The target is a bacterial SWIM-type domain-containing protein.

Target sequence: MPAEFGATPWGRAWVRTIESTSTAGPNALLPRARTLARNTTTVVAAGTGHVEADVAVSGEVCRVRIDLPVWPDETQAEAARLVAKAMAEHRGMAAGDLPDMLEADFRRHAISIAVRLEEQHSGCTCRARPRPCVHILATIYALAQLVDERPALAVELRSATAKVTVAADPDWVVLSDLDPAGFYGD

Starting binder sequence: QSIKELLKIYKEKLKELKEKYRKLKKKNKGKLSEEDIYELRRIIRLAMRYKRRINKEYNLEMLLLGQ

Structure prediction before any mutation:
């Protein structure tokens, strides 16, 4: 079974931003953050340089916003070239997916997919201190899951080009929107 | 439709995806074509989506019941 968070190298890059912080010591909030991400965290928007989520706790909803630096122009151009090359070599790969080797190529070229916590600008409507609060951490775990499902999102988050904002958590599918033929192709 | 009916649909789709994955992975004694590998990736991504939706719908139901 794939890992719940970071099942792909793309999502794992995001998980490492909150799990690999050895100088800060073990973060005691991470087990609860994973539970919130699994159960009550809804990413309501994700695109160029930003992520927004709702985290339901104790009958209230905490609203999280995370602002991320986008790639500078030269990094954007190099990333686009690497993506184009990889997709030409993997023509059968589904839209929204990206090959694992491309993530390795990004690392080799020093193109960061994920943003270190200290470089993020985050806020939450809760009053909890210190920051980041458990709701911000849960949002990063939930983001990692969406990236695992659609690795292209990892690139979109860092790209300076305007992107369509996800209007609602893509996990919510009403019955009328399910199309069995669409799941299995034509 | 009710949350219960939606969860049933999601669980049925997840079961179908797990069976397709199992059959495809064992195809040709594990010697998979490039096309088979892309299909396995698609199945895994869909299964991740359905599993996440099941978890969220179950927990939304528990929140509505006040538990």
């Amino acid at each position: 079974m794939p890992a719940e968070f970071g099942a792909t190298p793309w999502g794992r890059a995001w998980v490492r931003t909150i799990e690999s912080t050895s100088t800060a010591g073990p973060n005691a909030l991470l087990p609860r953050a994973r539970t919130l991400a699994r159960n009550t965290t809804t990413v309501v928007a994700a695109g160029t340089g930003h992520v927004e989520a709702d985290v339901a706790v104790s009958g209230e909803v905490c609203r999280v916003r995370i602002d991320l630096p986008v790639w500078p122009d030269e990094t954007q151009a190099e990333a686009a070239r690497l993506v184009a090359k990889a997709m030409a070599e993997h023509r059968g790969m589904a839209a929204g997916d990206l090959p694992d080797m491309l993530e390795a190529d990004f690392r080799r070229h020093a193109i960061s997919i994920a943003v270190r916590l200290e470089e993020q600008h985050s806020g939450c409507t809760c009053r909890a201190r210190p920051r980041p609060c458990v709701h911000i951490l849960a949002t990063i775990y939930a983001l990692a899951q969406l990236v695992d499902e659609r690795p292209a999102l990892a690139v979109e988050l860092r790209s300076a080009t305007a992107k369509v904002t996800v209007a609602a958590d893509p996990d919510w599918v009403v019955l009328s929107d399910l199309d069995p033929a669409g799941f299995y192709g034509d | 439709q009710s949350i219960k009916e939606l969860l049933k649909i999601y669980k049925e789709k997840l079961k179908e995806l797990k069976e397709k994955y199992r059959k495809l992975k064992k195809k040709n004694k594990g010697k998979l074509s490039e096309e088979d590998i892309y299909e396995l990736r698609r199945i895994i991504r869909l299964a991740m989506r359905y599993k996440r939706r099941i978890n969220k719908e179950y927990n939304l139901e528990m929140l509505l019941l006040g538990q």

All structures and binding effects described here are predicted by computation, not measured in a laboratory.

## Design 1: Positions 10, 52 and 60

The binder receives three edits: tyrosine 10 to phenylalanine, arginine 52 to lysine and leucine 60 to tyrosine. Tyr10 grazes target Leu178, Arg52 forms a salt bridge with target Glu149, and Leu60 has no regular partner.

Predicted binding is far weaker than for the starting design, and no reliable pose emerges. Lysine keeps the charge but has less reach and hydrogen-bonding capacity than arginine, which may matter, although any of these edits could be responsible.

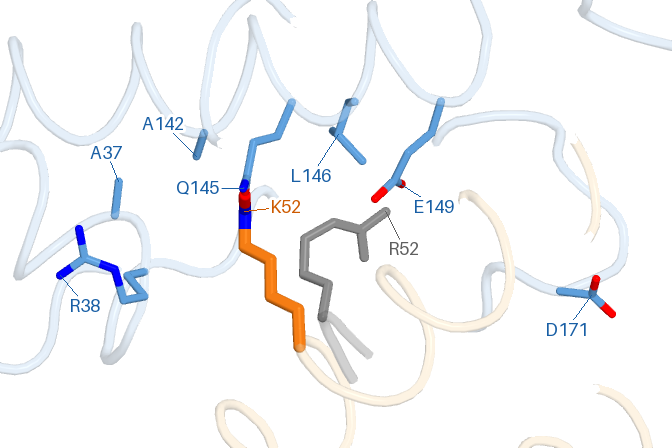
Arginine 52 to lysine near target Glu149, with the old side chain gray, the new one orange and target residues blue. Here and below, any dashes link polar atoms that lie close in one sampled model; the text follows the consensus of the predictions, so the two can differ.

## Design 2: Positions 39, 42, 46 and 63

The edits, all in binder helix 2, are glutamate 39 to glutamine, arginine 42 to histidine, leucine 46 to methionine and leucine 63 to alanine. Only Leu63 touches the target, brushing Thr40.

This version outperforms the start in silico and becomes the best design so far. In a shifted pose, His42 rests on target Ala94, Met46 skims target Glu149 and Asp169, and Gln39 stays free. Ala63 lies against target Thr40 and Ala56, with a backbone hydrogen bond to Gly59. Its small size may let the backbones approach, but no edit can be credited individually.

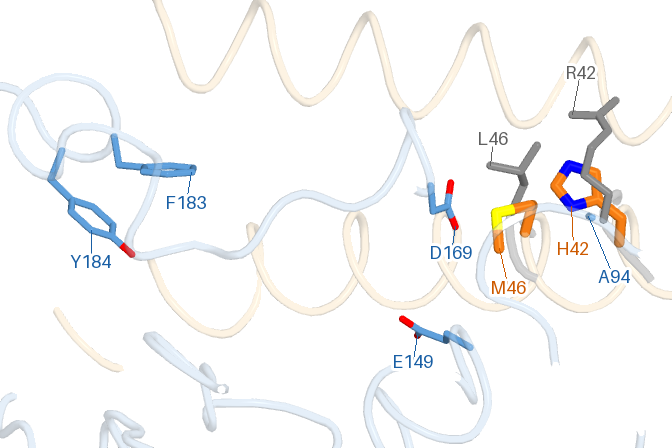
Arginine 42 to histidine and leucine 46 to methionine, with target Ala94, Glu149 and Asp169.

## Design 3: Positions 3, 52, 56 and 59

Next come isoleucine 3 to methionine, arginine 52 to histidine, lysine 56 to alanine and asparagine 59 to arginine. On the target, Ile3 contacts Phe183 and Tyr184, Arg52 engages Glu4, Gln145 and Glu149, Lys56 hydrogen-bonds to the Ala37 and Thr41 backbones, and Asn59 bonds to Asn39.

The combination is predicted to destabilize the complex severely, leaving the pose uncertain. Histidine is short and mostly neutral, and alanine has no side-chain donor, so lost polar contacts are a plausible cause.

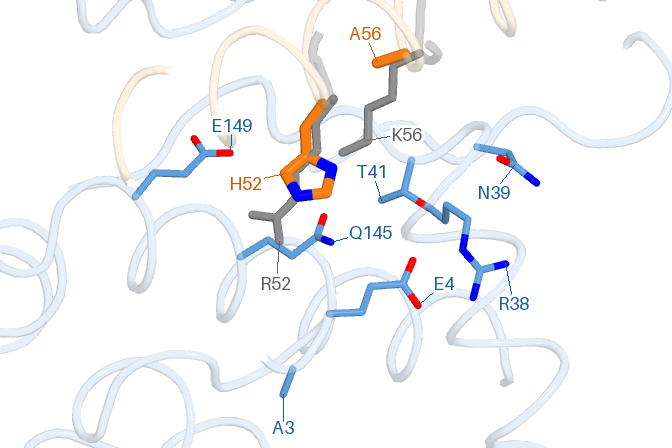
Arginine 52 to histidine and lysine 56 to alanine, overlaid on the earlier pose near target Thr41 and Glu149.

## Design 4: Position 6

The sole edit is leucine 6 to lysine, in helix 1, where the leucine sits against target Leu178 and Phe183.

Predicted binding is weaker than for design 2. Lys6 finds no lasting partner, and binder Arg41 slips off target Met93. Losing a hydrophobic contact probably costs this particular sequence some stability.

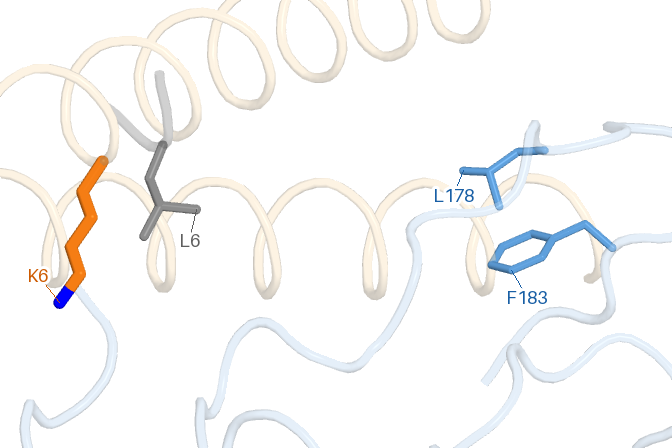
Leucine 6 to lysine beside target Leu178 and Phe183.

## Design 5: Position 55

Changing asparagine 55 to aspartate alters a helix 2 residue that lightly touches target Arg38 and Asn39.

The design underperforms by a wide margin in silico. Asp55 makes no stable contact, the pose moves, and binder Arg52 loses its bond to the target Glu4 backbone. Aspartate lacks asparagine's hydrogen-bond donor, which may contribute, but such light contacts hardly explain so large an effect.

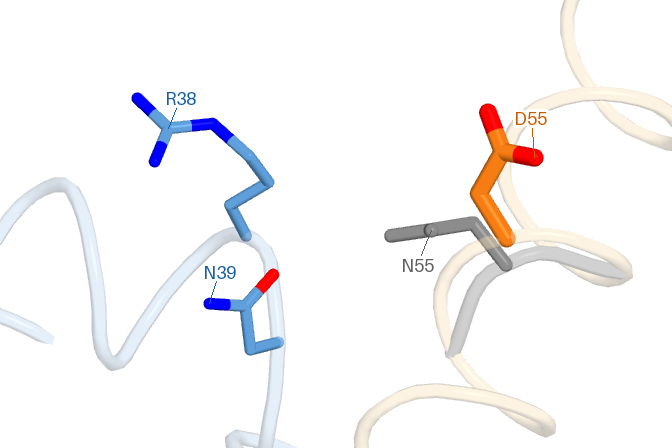
Asparagine 55 to aspartate near target Arg38 and Asn39.

## Design 6: Positions 6, 60, 64 and 67

This design combines leucine 6 to isoleucine, leucine 60 to tyrosine, leucine 64 to serine and glutamine 67 to asparagine. Leu6 contacts target Leu178 and Phe183, Leu60 skirts the surface around target Thr40, Leu64 meets target Tyr184, and Gln67 is free.

Computed binding is much weaker, with no dependable pose. Tyrosine may be too bulky at 60, as design 1 also hints, while serine gives up a nonpolar surface.

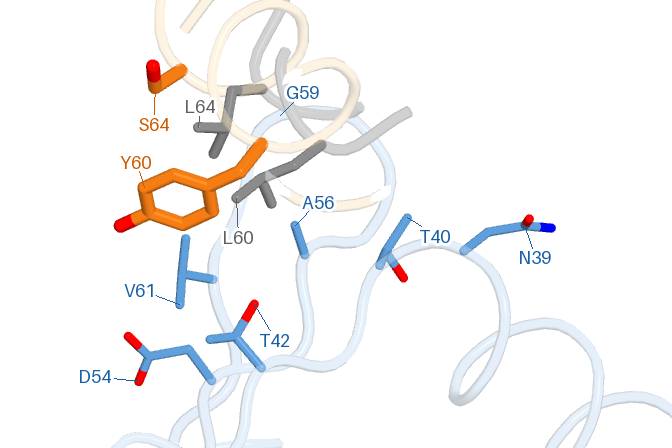
Leucine 60 to tyrosine and leucine 64 to serine near target Thr40, Ala56 and Val61.

## Design 7: Positions 6, 49 and 52

Here the edits are leucine 6 to glutamate, arginine 49 to tyrosine and arginine 52 to asparagine. Leu6 lies on target Leu178 and Phe183. Both arginines pair with target Glu149, and Arg49 also reaches target Asp169, Asp171 and Trp172.

The design greatly underperforms in silico and cannot be placed reliably. Removing positive charges that face an acidic patch is a likely reason, though Glu6 may contribute.

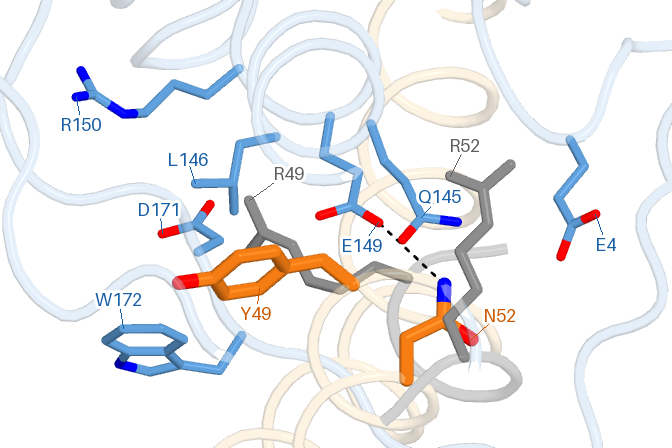
Arginine 49 to tyrosine and arginine 52 to asparagine around target Glu149, Asp171 and Trp172.

## Design 8: Positions 4, 6 and 35

Lysine 4 to glutamate and glutamate 35 to proline, both at sites without regular target contact, accompany leucine 6 to lysine, at the site facing target Leu178 and Phe183.

Together they are predicted to stabilize the complex, giving a new best design so far. None of the new side chains holds the target, but the pose shifts and binder Asn55 bonds to the target Arg38 backbone. Since Lys6 alone underperformed, Glu4, Pro35 or both apparently compensate. Proline often suits a helix's first turn, so the benefit could be indirect.

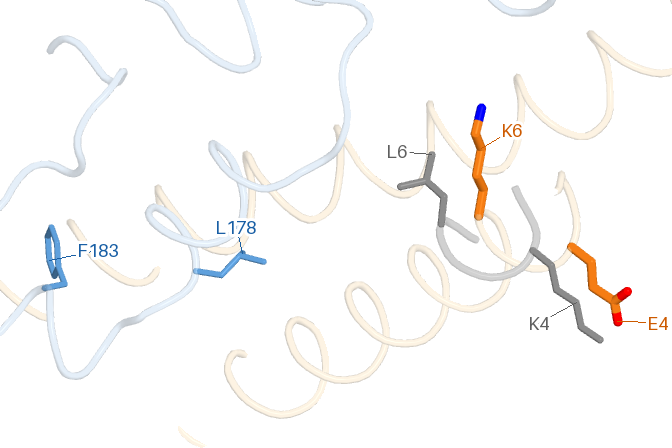
Leucine 6 to lysine and lysine 4 to glutamate, with target Leu178 and Phe183.

## Design 9: Position 42

The edit histidine 42 to arginine restores the starting residue where histidine leans on target Ala94.

Predicted binding is far weaker than for design 8, and the pose becomes unreliable. In this sequence, a compact ring probably fits against the small alanine better than a long, charged chain does.

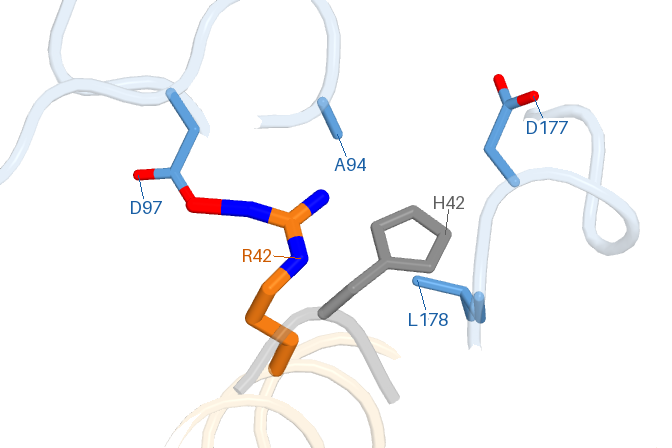
Histidine 42 to arginine near target Ala94 and Asp97.

## Design 10: Positions 17, 34, 50 and 60

The edits are leucine 17 to phenylalanine, glutamate 34 to leucine, tyrosine 50 to glutamate and leucine 60 to valine. On the target, Leu17 contacts Leu178, Glu34 grazes Glu89, Tyr50 brushes Asp171 and Leu178, and Leu60 rests on Thr40.

The set underperforms in silico. Phe17 meets target Pro180, Val60 covers target Thr40 and Ala56, Glu50 just reaches target Trp172, and Leu34 is free. Binder Arg41 loses its bond to the target Leu98 backbone. Repulsion between Glu50 and nearby target acids is one possible cause.

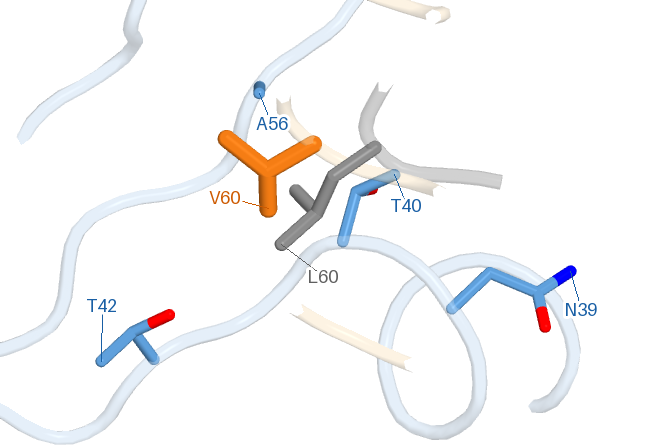
Leucine 60 to valine beside target Thr40 and Ala56.

## Design 11: Positions 35, 41, 59 and 60

Proline 35 to aspartate joins arginine 41 to glutamine, asparagine 59 to glutamine and leucine 60 to alanine. Pro35 is free, Arg41 forms salt bridges with target Asp97 and Asp100, and Asn59 and Leu60 touch target Asn39 and Thr40, respectively.

The edits are predicted to destabilize the complex greatly, and no trustworthy pose remains. Neutral glutamine cannot replace those salt bridges, making it a suspect, though not an isolated one.

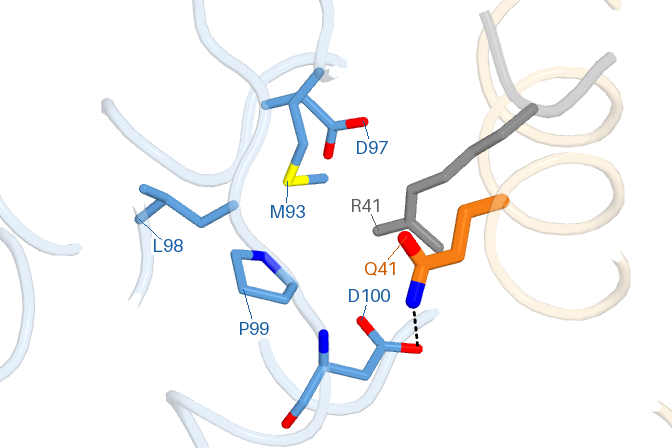
Arginine 41 to glutamine near target Asp97, Leu98 and Asp100.

## Design 12: Position 66

In the binder's tail, glycine 66 to proline replaces a residue that skims target Ser58 and Gly59.

Predicted binding is essentially unchanged, so design 8 is kept. Pro66 has no persistent contact, suggesting that this position contributes little.

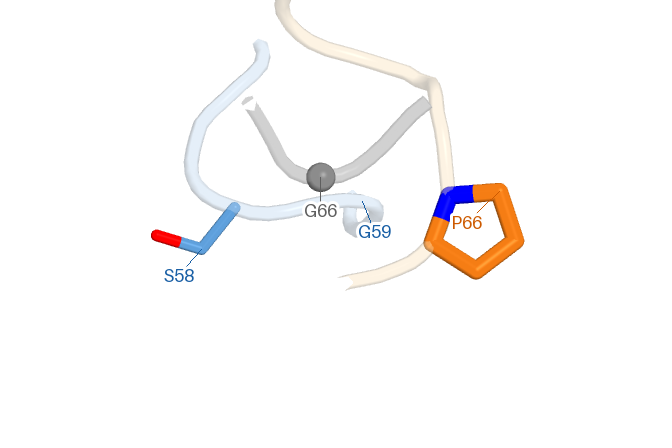
Glycine 66 to proline near target Ser58 and Gly59.

## Design 13: Positions 23, 32, 46 and 52

This design carries lysine 23 to glutamate, leucine 32 to proline, methionine 46 to leucine and arginine 52 to methionine. Lys23 and Leu32 lack regular target partners, Met46 contacts target Leu178, and Arg52 engages target Glu4, Gln145 and Glu149.

Modelled binding is far weaker, without a credible pose. Methionine cannot form the salt bridge, and every replacement of Arg52 so far has accompanied a steep decline, always alongside other edits.

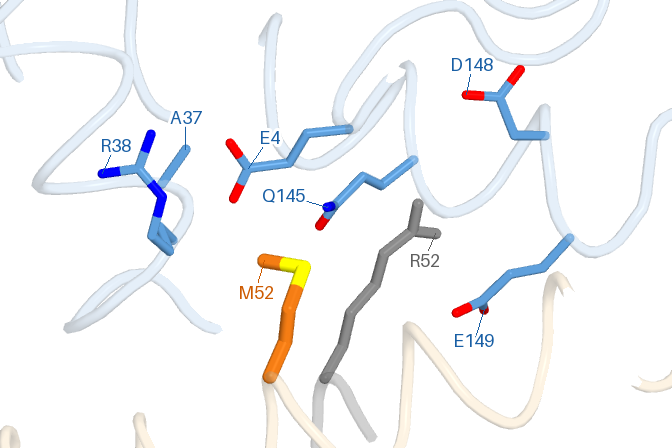
Arginine 52 to methionine near target Glu4, Gln145 and Glu149.

## Design 14: Position 60

The edit leucine 60 to isoleucine reshapes a side chain resting on target Thr40.

Predicted binding is stronger, making this the best design so far. Ile60 contacts target Ala56 as well as Thr40, and binder Lys56 settles against target Asn39. Branching nearer the backbone may suit this surface. Valine made the same contacts in design 10, where other edits may have masked any benefit.

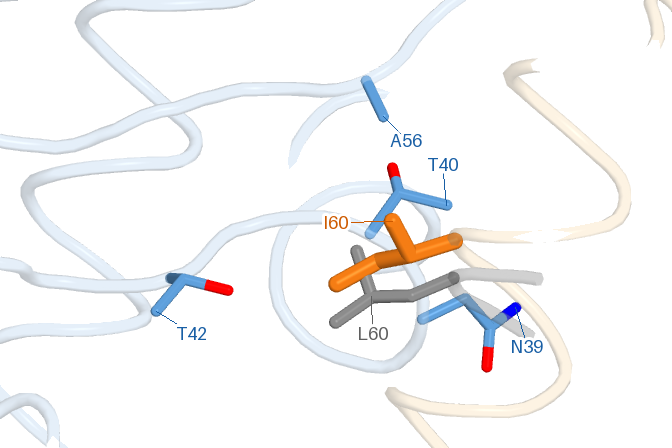
Leucine 60 to isoleucine beside target Thr40 and Ala56.

## Design 15: Position 35

With proline 35 to leucine, the edit falls near the start of helix 2, where proline now grazes target Gly92.

The design underperforms design 14 in silico, even though Leu35 lies against target Gly92 and Met93. Proline's shaping of the backbone may be worth more than the added contact.

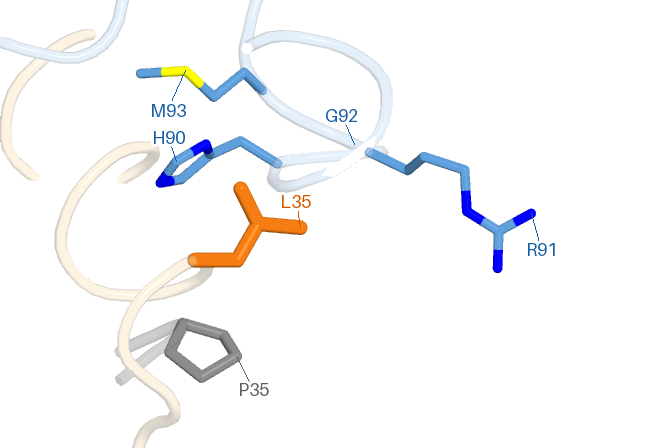
Proline 35 to leucine near target Gly92 and Met93.

## Design 16: Position 53

The edit arginine 53 to leucine replaces a helix 2 residue that forms a salt bridge with target Asp171.

It is predicted to stabilize the complex and is kept. Leu53 nestles against target Leu175, and the shifted pose brings binder Gln1, Lys6 and Tyr10 onto target Leu178. The nonpolar contacts apparently outweigh the lost salt bridge.

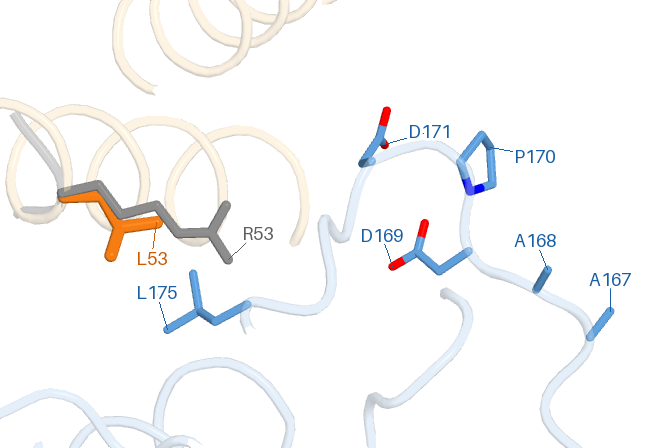
Arginine 53 to leucine near target Asp171 and Leu175.

## What the predictions favor

Design 16 is the best overall. It retains the edits of designs 2, 8 and 14, and its predicted binding is far stronger than that of the start, with a confidently modelled interface.

Final binder sequence: QSIEEKLKIYKEKLKELKEKYRKLKKKNKGKLSEPDIYQLRHIIRMAMRYKRLINKEYNIEMALLGQ

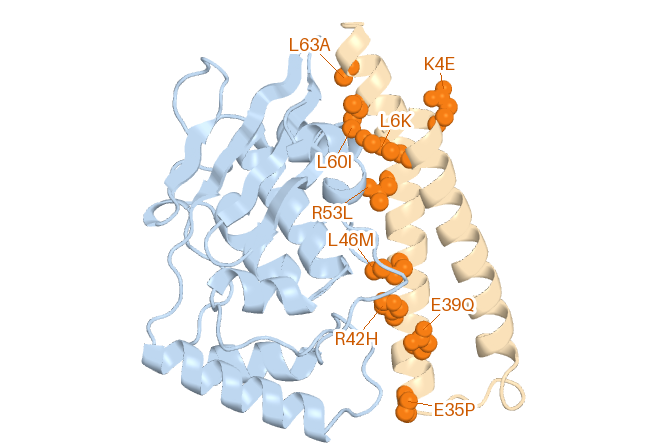
The final complex, with the target pale blue, the binder pale orange and side chains that differ from the start as orange spheres.

The predictions favor long, positive binder side chains facing the target's acids: Arg41 at Asp97 and Asp100, Arg45 at Asp97, and Arg49 and Arg52 at Glu149. This support comes from contacts and grouped edits. Binder Lys56 and Tyr50 supply hydrogen bonds to the target backbone.

Elsewhere, shape and nonpolar contact appear to matter. The favored binder residues are a compact His42 at target Ala94, an aliphatic Leu53 at target Leu175, and a branched Ile60 and small Ala63 at target Ala56. Binder Tyr10 covers target Leu175 and Leu178, while Tyr38 covers target His90, Gly92 and Met93.

The single edits argue against arginine at binder position 42, aspartate at 55 and leucine in place of Pro35, and against Lys6 without its companion edits. Grouped edits more tentatively discourage tyrosine at 60 and the replacement of Arg41, Arg49 or Arg52.